# Engineering an antibody Fv against a type II secretion system chaperone protein

Target, a type II secretion system chaperone protein: MTQIYDASPKELAAMAQRYLRDGILSRATYCYERLMYLGCLRRTGYLRLALVYTKQGKDNAAERVLNRYRAIYKY

Starting Fv, numbered sequentially along each chain: VH: QVQLQESGPGLVAPSQSLSITCTVSGFSLTSYAVNWVRQPPGKGLEWLGMIFSDGNTYYNSALKSRLSISKDNSKSQVFLKMNSLHTDDTARYYCARKDRGIMLYWGQGTTVTVSS VL: DIVLTQSPASLSASVGETVTITCRASGNVDDVLAWYQQKQGKSPQLLVYYASRLADGVPSRFSGSGSGTQYSLKINSLQPDDFGSYYCQHSYYLTSTFGGGTKLEIK

All structures and effects on binding were computed predictions, not measurements.

## 1. Heavy-chain Asn56

Predicted binding was weaker after the swap of heavy-chain asparagine 56 to threonine. In the starting design, which remained the parent, Asn56 hydrogen-bonded to target Glu63. The mutant could not be placed confidently on the target, so the cause was unclear.

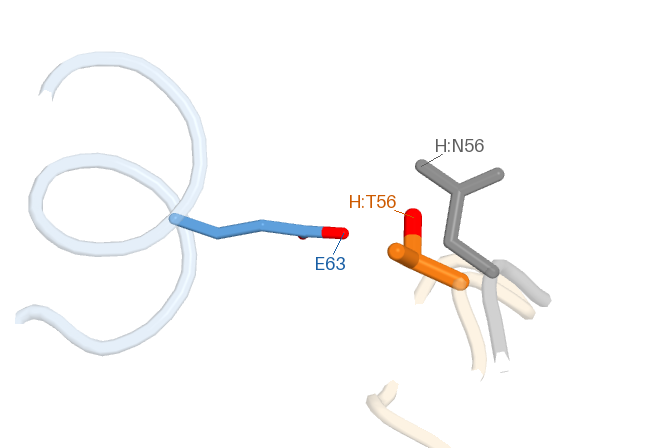
Heavy-chain asparagine 56 (gray) to threonine (orange), overlaid on the parent's pose beside target Glu63 (blue). Here and below, any dashes link polar atoms that lie close in one sampled model; only those that persist from model to model count as bonds in the text.

## 2. Heavy-chain Asn56 and Arg100, light-chain Val32

A mutant combining heavy-chain asparagine 56 to threonine and arginine 100 to tyrosine with light-chain valine 32 to aspartate was predicted to bind less tightly than the parent. No reliable pose emerged. Val32 had rested against target Leu51, probably a poor neighbour for a carboxylate, but the threonine swap was already unfavourable alone.

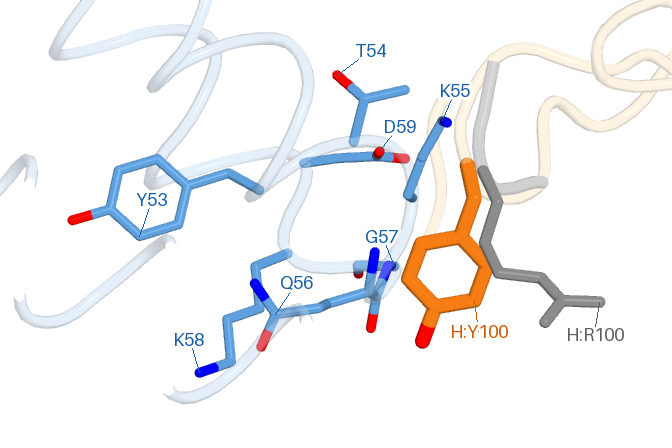
Heavy-chain arginine 100 to tyrosine, overlaid near target Thr54, Lys55 and Gln56.

## 3. Heavy-chain Lys98

When heavy-chain lysine 98 was changed to threonine, modelled binding weakened. Lys98 had only grazed target Asp59, and the mutant's placement was uncertain. A positive charge near that aspartate may have helped even without close contact.

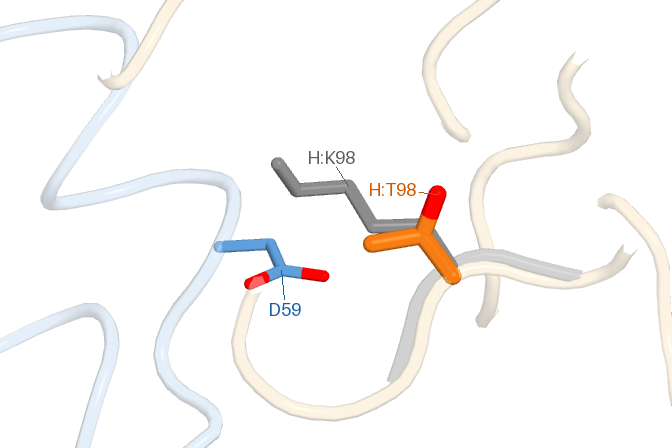
Heavy-chain lysine 98 to threonine, overlaid near target Asp59.

## 4. Heavy-chain Lys98 and Arg100, light-chain Tyr93

After swaps of heavy-chain lysine 98 to histidine and arginine 100 to aspartate, plus light-chain tyrosine 93 to valine, computed binding was weaker. These removed positive charge and the ring that lay against target Leu47. Without a dependable structure, neither loss could be singled out.

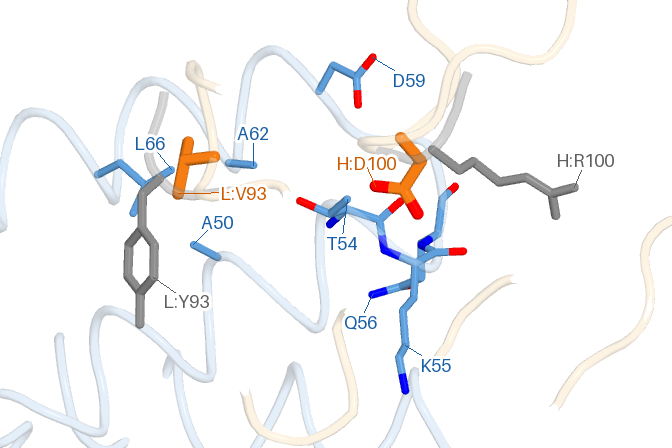
Heavy-chain arginine 100 to aspartate and light-chain tyrosine 93 to valine, overlaid near target Thr54, Lys55 and Leu66.

## 5. Heavy-chain Asp54

The heavy-chain aspartate 54 to leucine mutant was predicted to bind more tightly than the parent. Asp54 had held a negative charge close to another, target Glu63. Leucine instead nestled against target Asn60, Glu63 and Arg64, with a backbone hydrogen bond to Glu63, suggesting that packing had replaced repulsion.

Nearby, heavy-chain Ser53 gained hydrogen bonding to Glu63, heavy-chain Tyr58 lost its hold on it, and heavy-chain Phe52 shifted from target Asp59 to Leu66. This mutant became the parent.

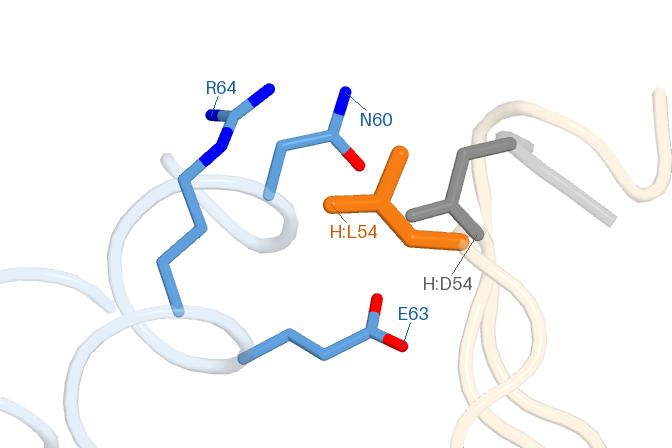
Heavy-chain aspartate 54 to leucine, with target Asn60, Glu63 and Arg64.

## 6. Heavy-chain Tyr58 and Gly101, light-chain Tyr92

When heavy-chain tyrosine 58 to isoleucine and glycine 101 to histidine were introduced with light-chain tyrosine 92 to methionine, predicted binding weakened sharply. Tyr58 had leaned on target Arg70, and Tyr92 on target Leu47. Losing these rings or crowding target Thr54 with histidine might have mattered, but the mutant's pose was unresolved.

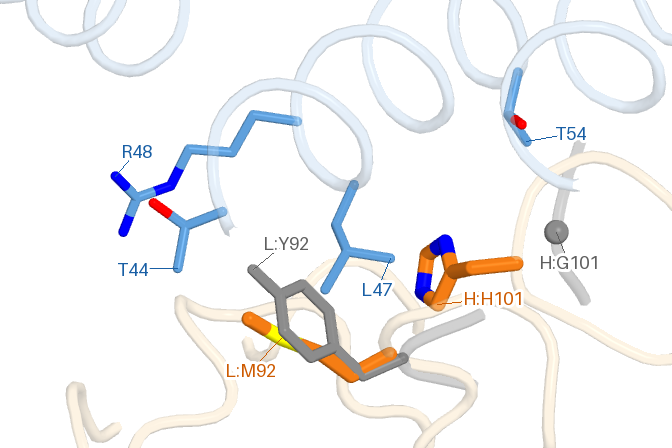
Light-chain tyrosine 92 to methionine and heavy-chain glycine 101 to histidine, overlaid near target Leu47 and Thr54.

## 7. Heavy-chain Thr30, light-chain Tyr92 and Tyr93

After heavy-chain threonine 30 to glutamate and light-chain tyrosines 92 and 93 to phenylalanine, modelled binding was weaker. Glu30, like threonine, only brushed target Asn60, and Phe92 stayed on target Leu47. Phe93 left Leu47 for target Ala50, Leu51, Thr54 and Leu66. These plausible contacts did not explain the decline.

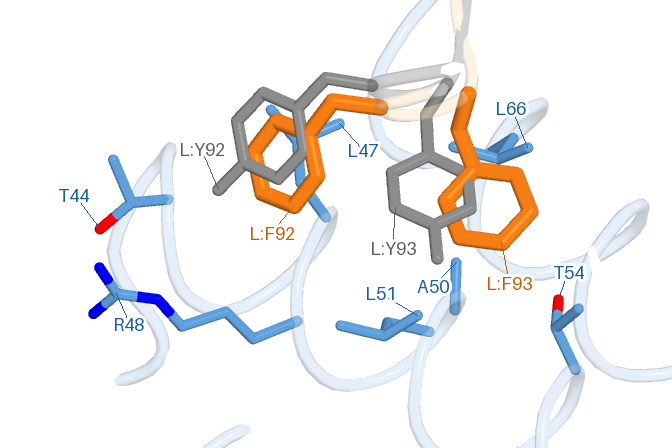
Light-chain tyrosines 92 and 93 to phenylalanine, with target Leu47, Leu51 and Leu66.

## 8. Heavy-chain Ala33 and Lys98, light-chain Leu94

A mutant carrying heavy-chain alanine 33 to serine and lysine 98 to arginine, with light-chain leucine 94 to threonine, was predicted to bind more tightly than the parent. Neither heavy-chain position had made steady contact. Now Ser33 hydrogen-bonded to target Asp59 and Arg98 formed a salt bridge with it, as suits a guanidinium facing a carboxylate. Thr94 kept target Leu66 but lost Tyr69 and Tyr75.

Engaging Asp59 was a likely benefit, although no swap was isolated. All three were carried forward.

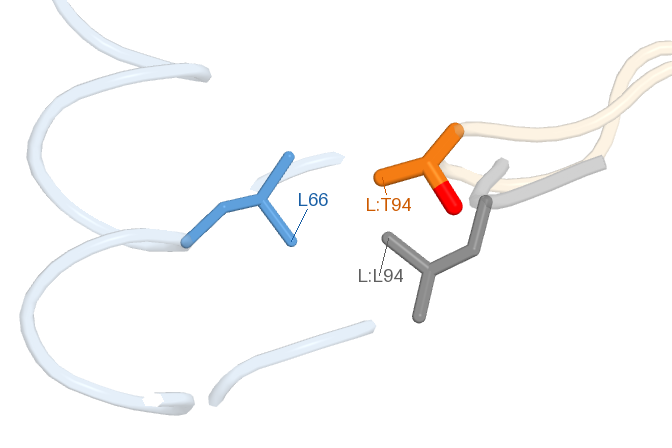
Light-chain leucine 94 to threonine beside target Leu66, with the parent overlaid on the mutant's pose.

## 9. Heavy-chain Phe52, Leu54 and Asn56

When heavy-chain phenylalanine 52 to methionine, leucine 54 to phenylalanine and asparagine 56 to lysine were introduced, computed binding weakened greatly. Met52 lost target Leu66, while Phe54 lost target Arg64 and the backbone bond to Glu63. Lys56 formed a salt bridge with Glu63 but gave up asparagine's hydrogen bonds to target Asn67 and Arg70. Charge pairing apparently could not offset these losses.

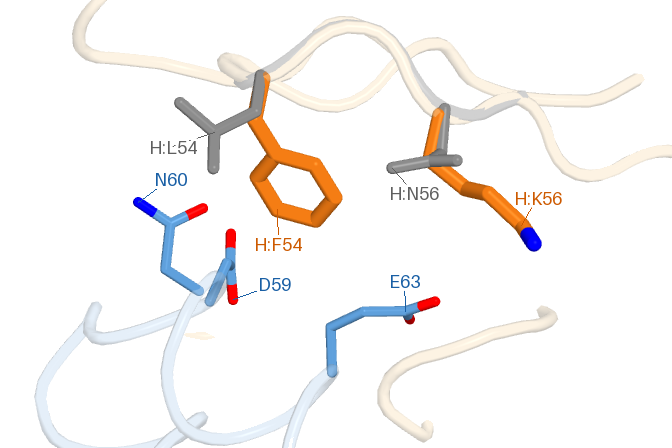
Heavy-chain leucine 54 to phenylalanine and asparagine 56 to lysine, overlaid near target Asp59, Asn60 and Glu63.

## 10. Heavy-chain Leu54 and Arg98, light-chain Tyr92

After heavy-chain leucine 54 to serine and arginine 98 to lysine, plus light-chain tyrosine 92 to lysine, predicted binding was far weaker. No trustworthy pose was found. Tyr92 had merely skimmed target Leu51, so disturbing leucine's packing or arginine's bridge to target Asp59 seemed the likelier cause.

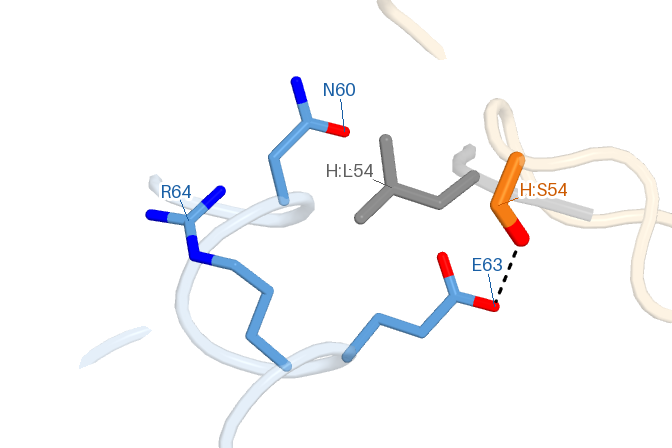
Heavy-chain leucine 54 to serine, with target Asn60, Glu63 and Arg64.

## 11. Heavy-chain Phe52, Leu54 and Gly55

The mutant with heavy-chain phenylalanine 52 to leucine, leucine 54 to valine and glycine 55 to leucine was predicted to bind much less tightly than the parent. Leu52 missed target Leu66, and Val54 reached only target Asn60. Backbone bonds from positions 53 through 56 to target Glu63 vanished, perhaps because the loop's shape depended on glycine's flexibility.

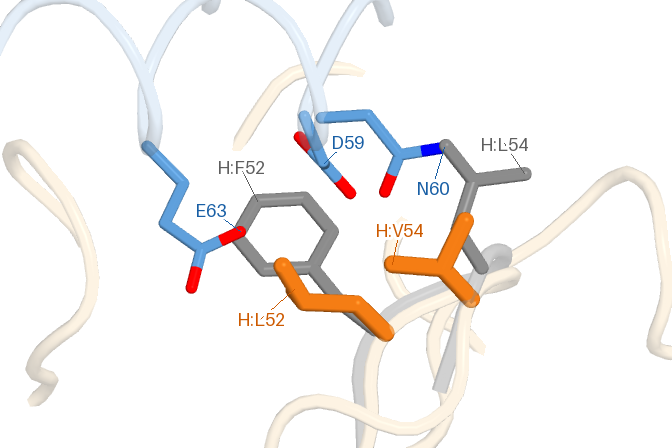
Heavy-chain phenylalanine 52 to leucine and leucine 54 to valine, overlaid near target Asp59, Asn60 and Glu63.

## 12. Heavy-chain Ser53

When heavy-chain serine 53 was changed to glutamate, modelled binding fell steeply. Ser53 had hydrogen-bonded to target Asn60 and made a backbone bond to Glu63. Although the mutant's placement was uncertain, a longer, acidic side chain probably fitted poorly near target Asp59 and Glu63.

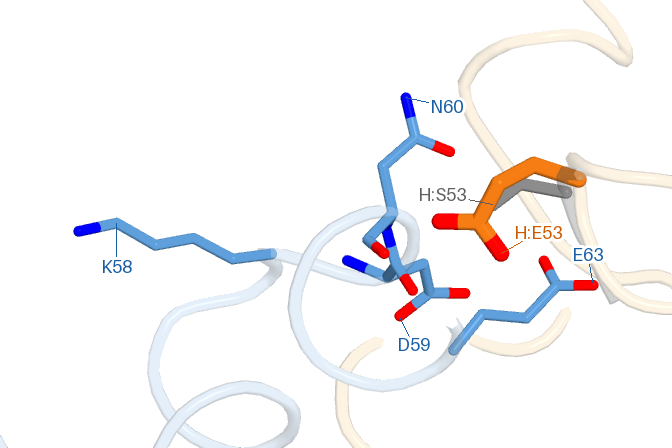
Heavy-chain serine 53 to glutamate, overlaid near target Asp59, Asn60 and Glu63.

## 13. Heavy-chain Thr30 and Tyr58, light-chain Tyr50 and Tyr93

After heavy-chain threonine 30 to leucine and tyrosine 58 to aspartate, with light-chain tyrosine 50 to aspartate and tyrosine 93 to phenylalanine, computed binding was far weaker. Asp58 and Asp50 replaced tyrosine contacts with salt bridges to target Arg70 and Lys55, respectively. Leu30 lost a backbone bond to target Asn60, and Phe93 lost target Leu51. Salt bridges must repay the cost of shedding water, and these may have gained little.

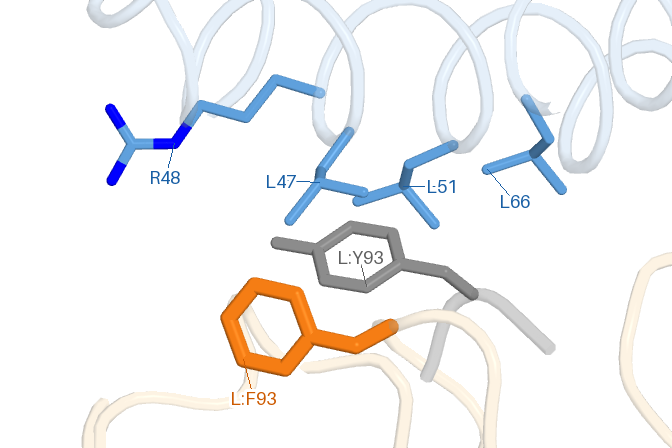
Light-chain tyrosine 93 to phenylalanine, with target Leu47 and Leu51.

## 14. Heavy-chain Phe52

The heavy-chain phenylalanine 52 to tyrosine mutant was predicted to bind less tightly than the parent. The ring still lay against target Glu63 and Leu66 but left Asp59, possibly to accommodate the added hydroxyl in this parent.

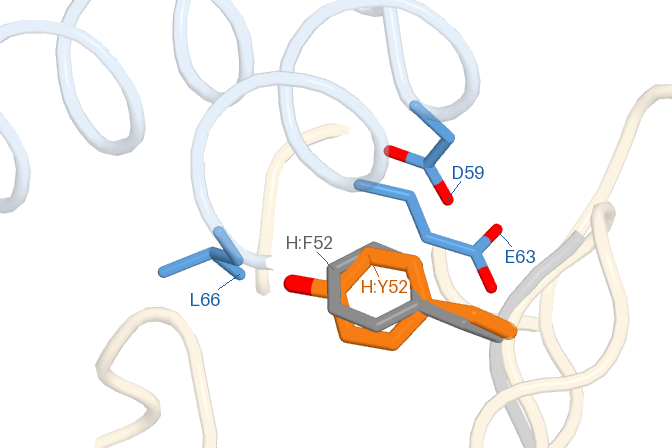
Heavy-chain phenylalanine 52 to tyrosine, with target Asp59, Glu63 and Leu66.

## 15. Heavy-chain Leu54 and Asn56, light-chain Thr94

When heavy-chain leucine 54 to aspartate and asparagine 56 to serine were introduced with light-chain threonine 94 to leucine, predicted binding weakened greatly. The new contacts could not be established. Aspartate presumably restored the repulsion with target Glu63 that leucine had relieved.

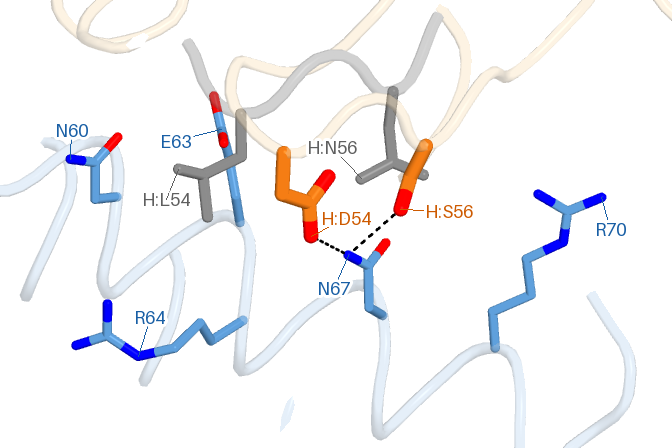
Heavy-chain leucine 54 to aspartate and asparagine 56 to serine, with target Glu63, Arg64 and Asn67.

## 16. Heavy-chain Phe52, Leu54 and Arg100, light-chain Ser91

After heavy-chain phenylalanine 52 to leucine, leucine 54 to phenylalanine and arginine 100 to tyrosine, plus light-chain serine 91 to glutamine, modelled binding was far weaker. Phe52 and Leu54 had both touched target Glu63, Arg100 had rested on target Lys55, and Ser91 had no steady partner. With no reliable pose, the cause remained open.

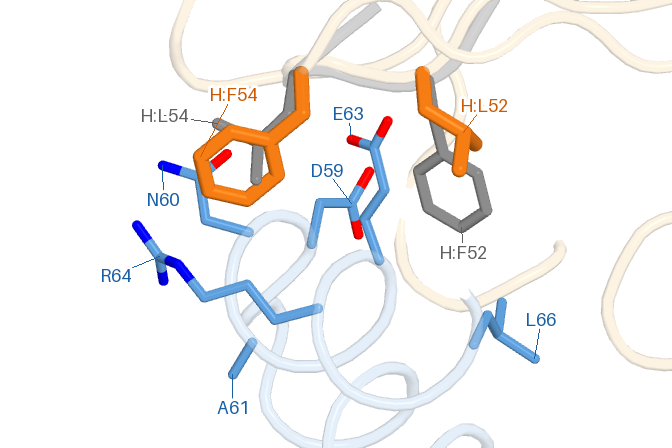
Heavy-chain leucine 54 to phenylalanine and phenylalanine 52 to leucine, overlaid near target Asn60, Glu63 and Leu66.

## 17. Heavy-chain Phe52, Asn56 and Ile102, light-chain Thr94

A mutant combining heavy-chain phenylalanine 52 to tyrosine, asparagine 56 to serine and isoleucine 102 to phenylalanine with light-chain threonine 94 to leucine was predicted to bind more tightly than the parent, and replaced it. Ser56 kept the bonds to target Glu63 and Asn67 but lost Arg70. Leu94 added target Tyr69 to its contact with Leu66. Tyr52 again left target Asp59, and position 102 still had no steady contact.

These contacts did not clearly explain the gain. Tyr52 had been unfavourable alone, and Ser56 and Leu94 had fared badly alongside heavy-chain Asp54, so the credit belonged to the combination.

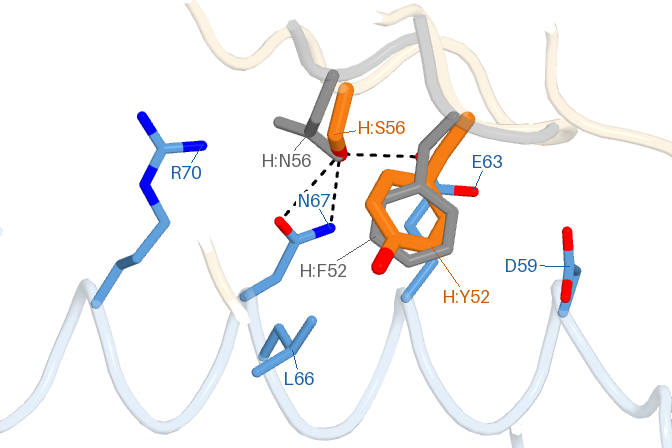
Heavy-chain asparagine 56 to serine and phenylalanine 52 to tyrosine, with target Glu63, Leu66 and Asn67.

## 18. Heavy-chain Leu54, Ser56 and Gly101, light-chain Tyr93

When heavy-chain leucine 54 to tyrosine, serine 56 to threonine and glycine 101 to lysine were introduced with light-chain tyrosine 93 to phenylalanine, computed binding weakened sharply. The mutant could not be positioned reliably. Leu54 and Ser56 had both fitted against target Glu63, where added bulk may have disturbed the loop.

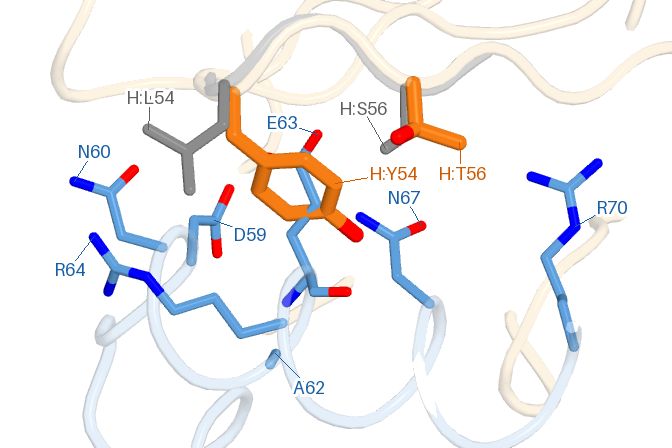
Heavy-chain leucine 54 to tyrosine and serine 56 to threonine, overlaid near target Glu63, Arg64 and Asn67.

## What the target wanted

Mutant 17, which also carried the heavy-chain swaps of mutants 5 and 8, was the best design. Its predicted binding was far stronger than the starting design's, and its interface was modelled with moderate confidence.

Final Fv: VH: QVQLQESGPGLVAPSQSLSITCTVSGFSLTSYSVNWVRQPPGKGLEWLGMIYSLGSTYYNSALKSRLSISKDNSKSQVFLKMNSLHTDDTARYYCARRDRGFMLYWGQGTTVTVSS VL: DIVLTQSPASLSASVGETVTITCRASGNVDDVLAWYQQKQGKSPQLLVYYASRLADGVPSRFSGSGSGTQYSLKINSLQPDDFGSYYCQHSYYLTSTFGGGTKLEIK

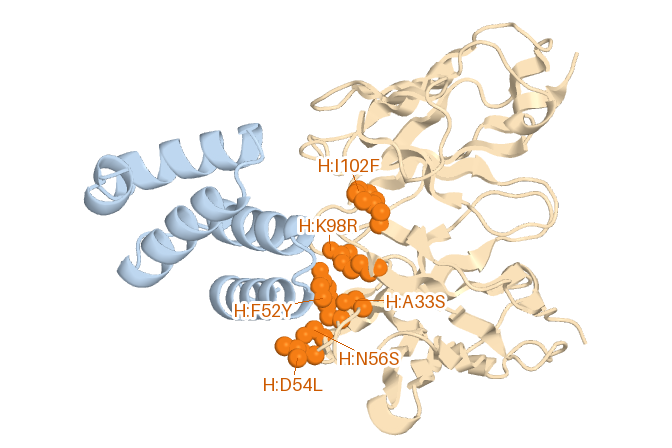
The final complex, with the target pale blue, the binder pale orange and side chains that differ from the start as orange spheres.

The predictions favoured a heavy-chain CDR-H2 loop fitted around Glu63 on a target helix: an aromatic ring at 52, serine at 53, leucine at 54, glycine at 55 and a small, neutral hydrogen-bonding residue at 56. They also favoured heavy-chain Ser33 and Arg98 together facing target Asp59.

Packing completed the interface. Light-chain Val32, Tyr93 and Leu94 met target Leu51, Leu47 and Leu66, respectively. Heavy-chain Tyr58 lay on target Arg70, and light-chain Tyr50 and heavy-chain Arg100 on target Lys55.

The predictions most clearly disfavoured acidic residues at heavy-chain 53 and 54, and threonine at 56 or 98. Every mutant that replaced heavy-chain Leu54 or Gly55, or traded interface tyrosines for salt bridges, also fared far worse, although those swaps were tested only in combination.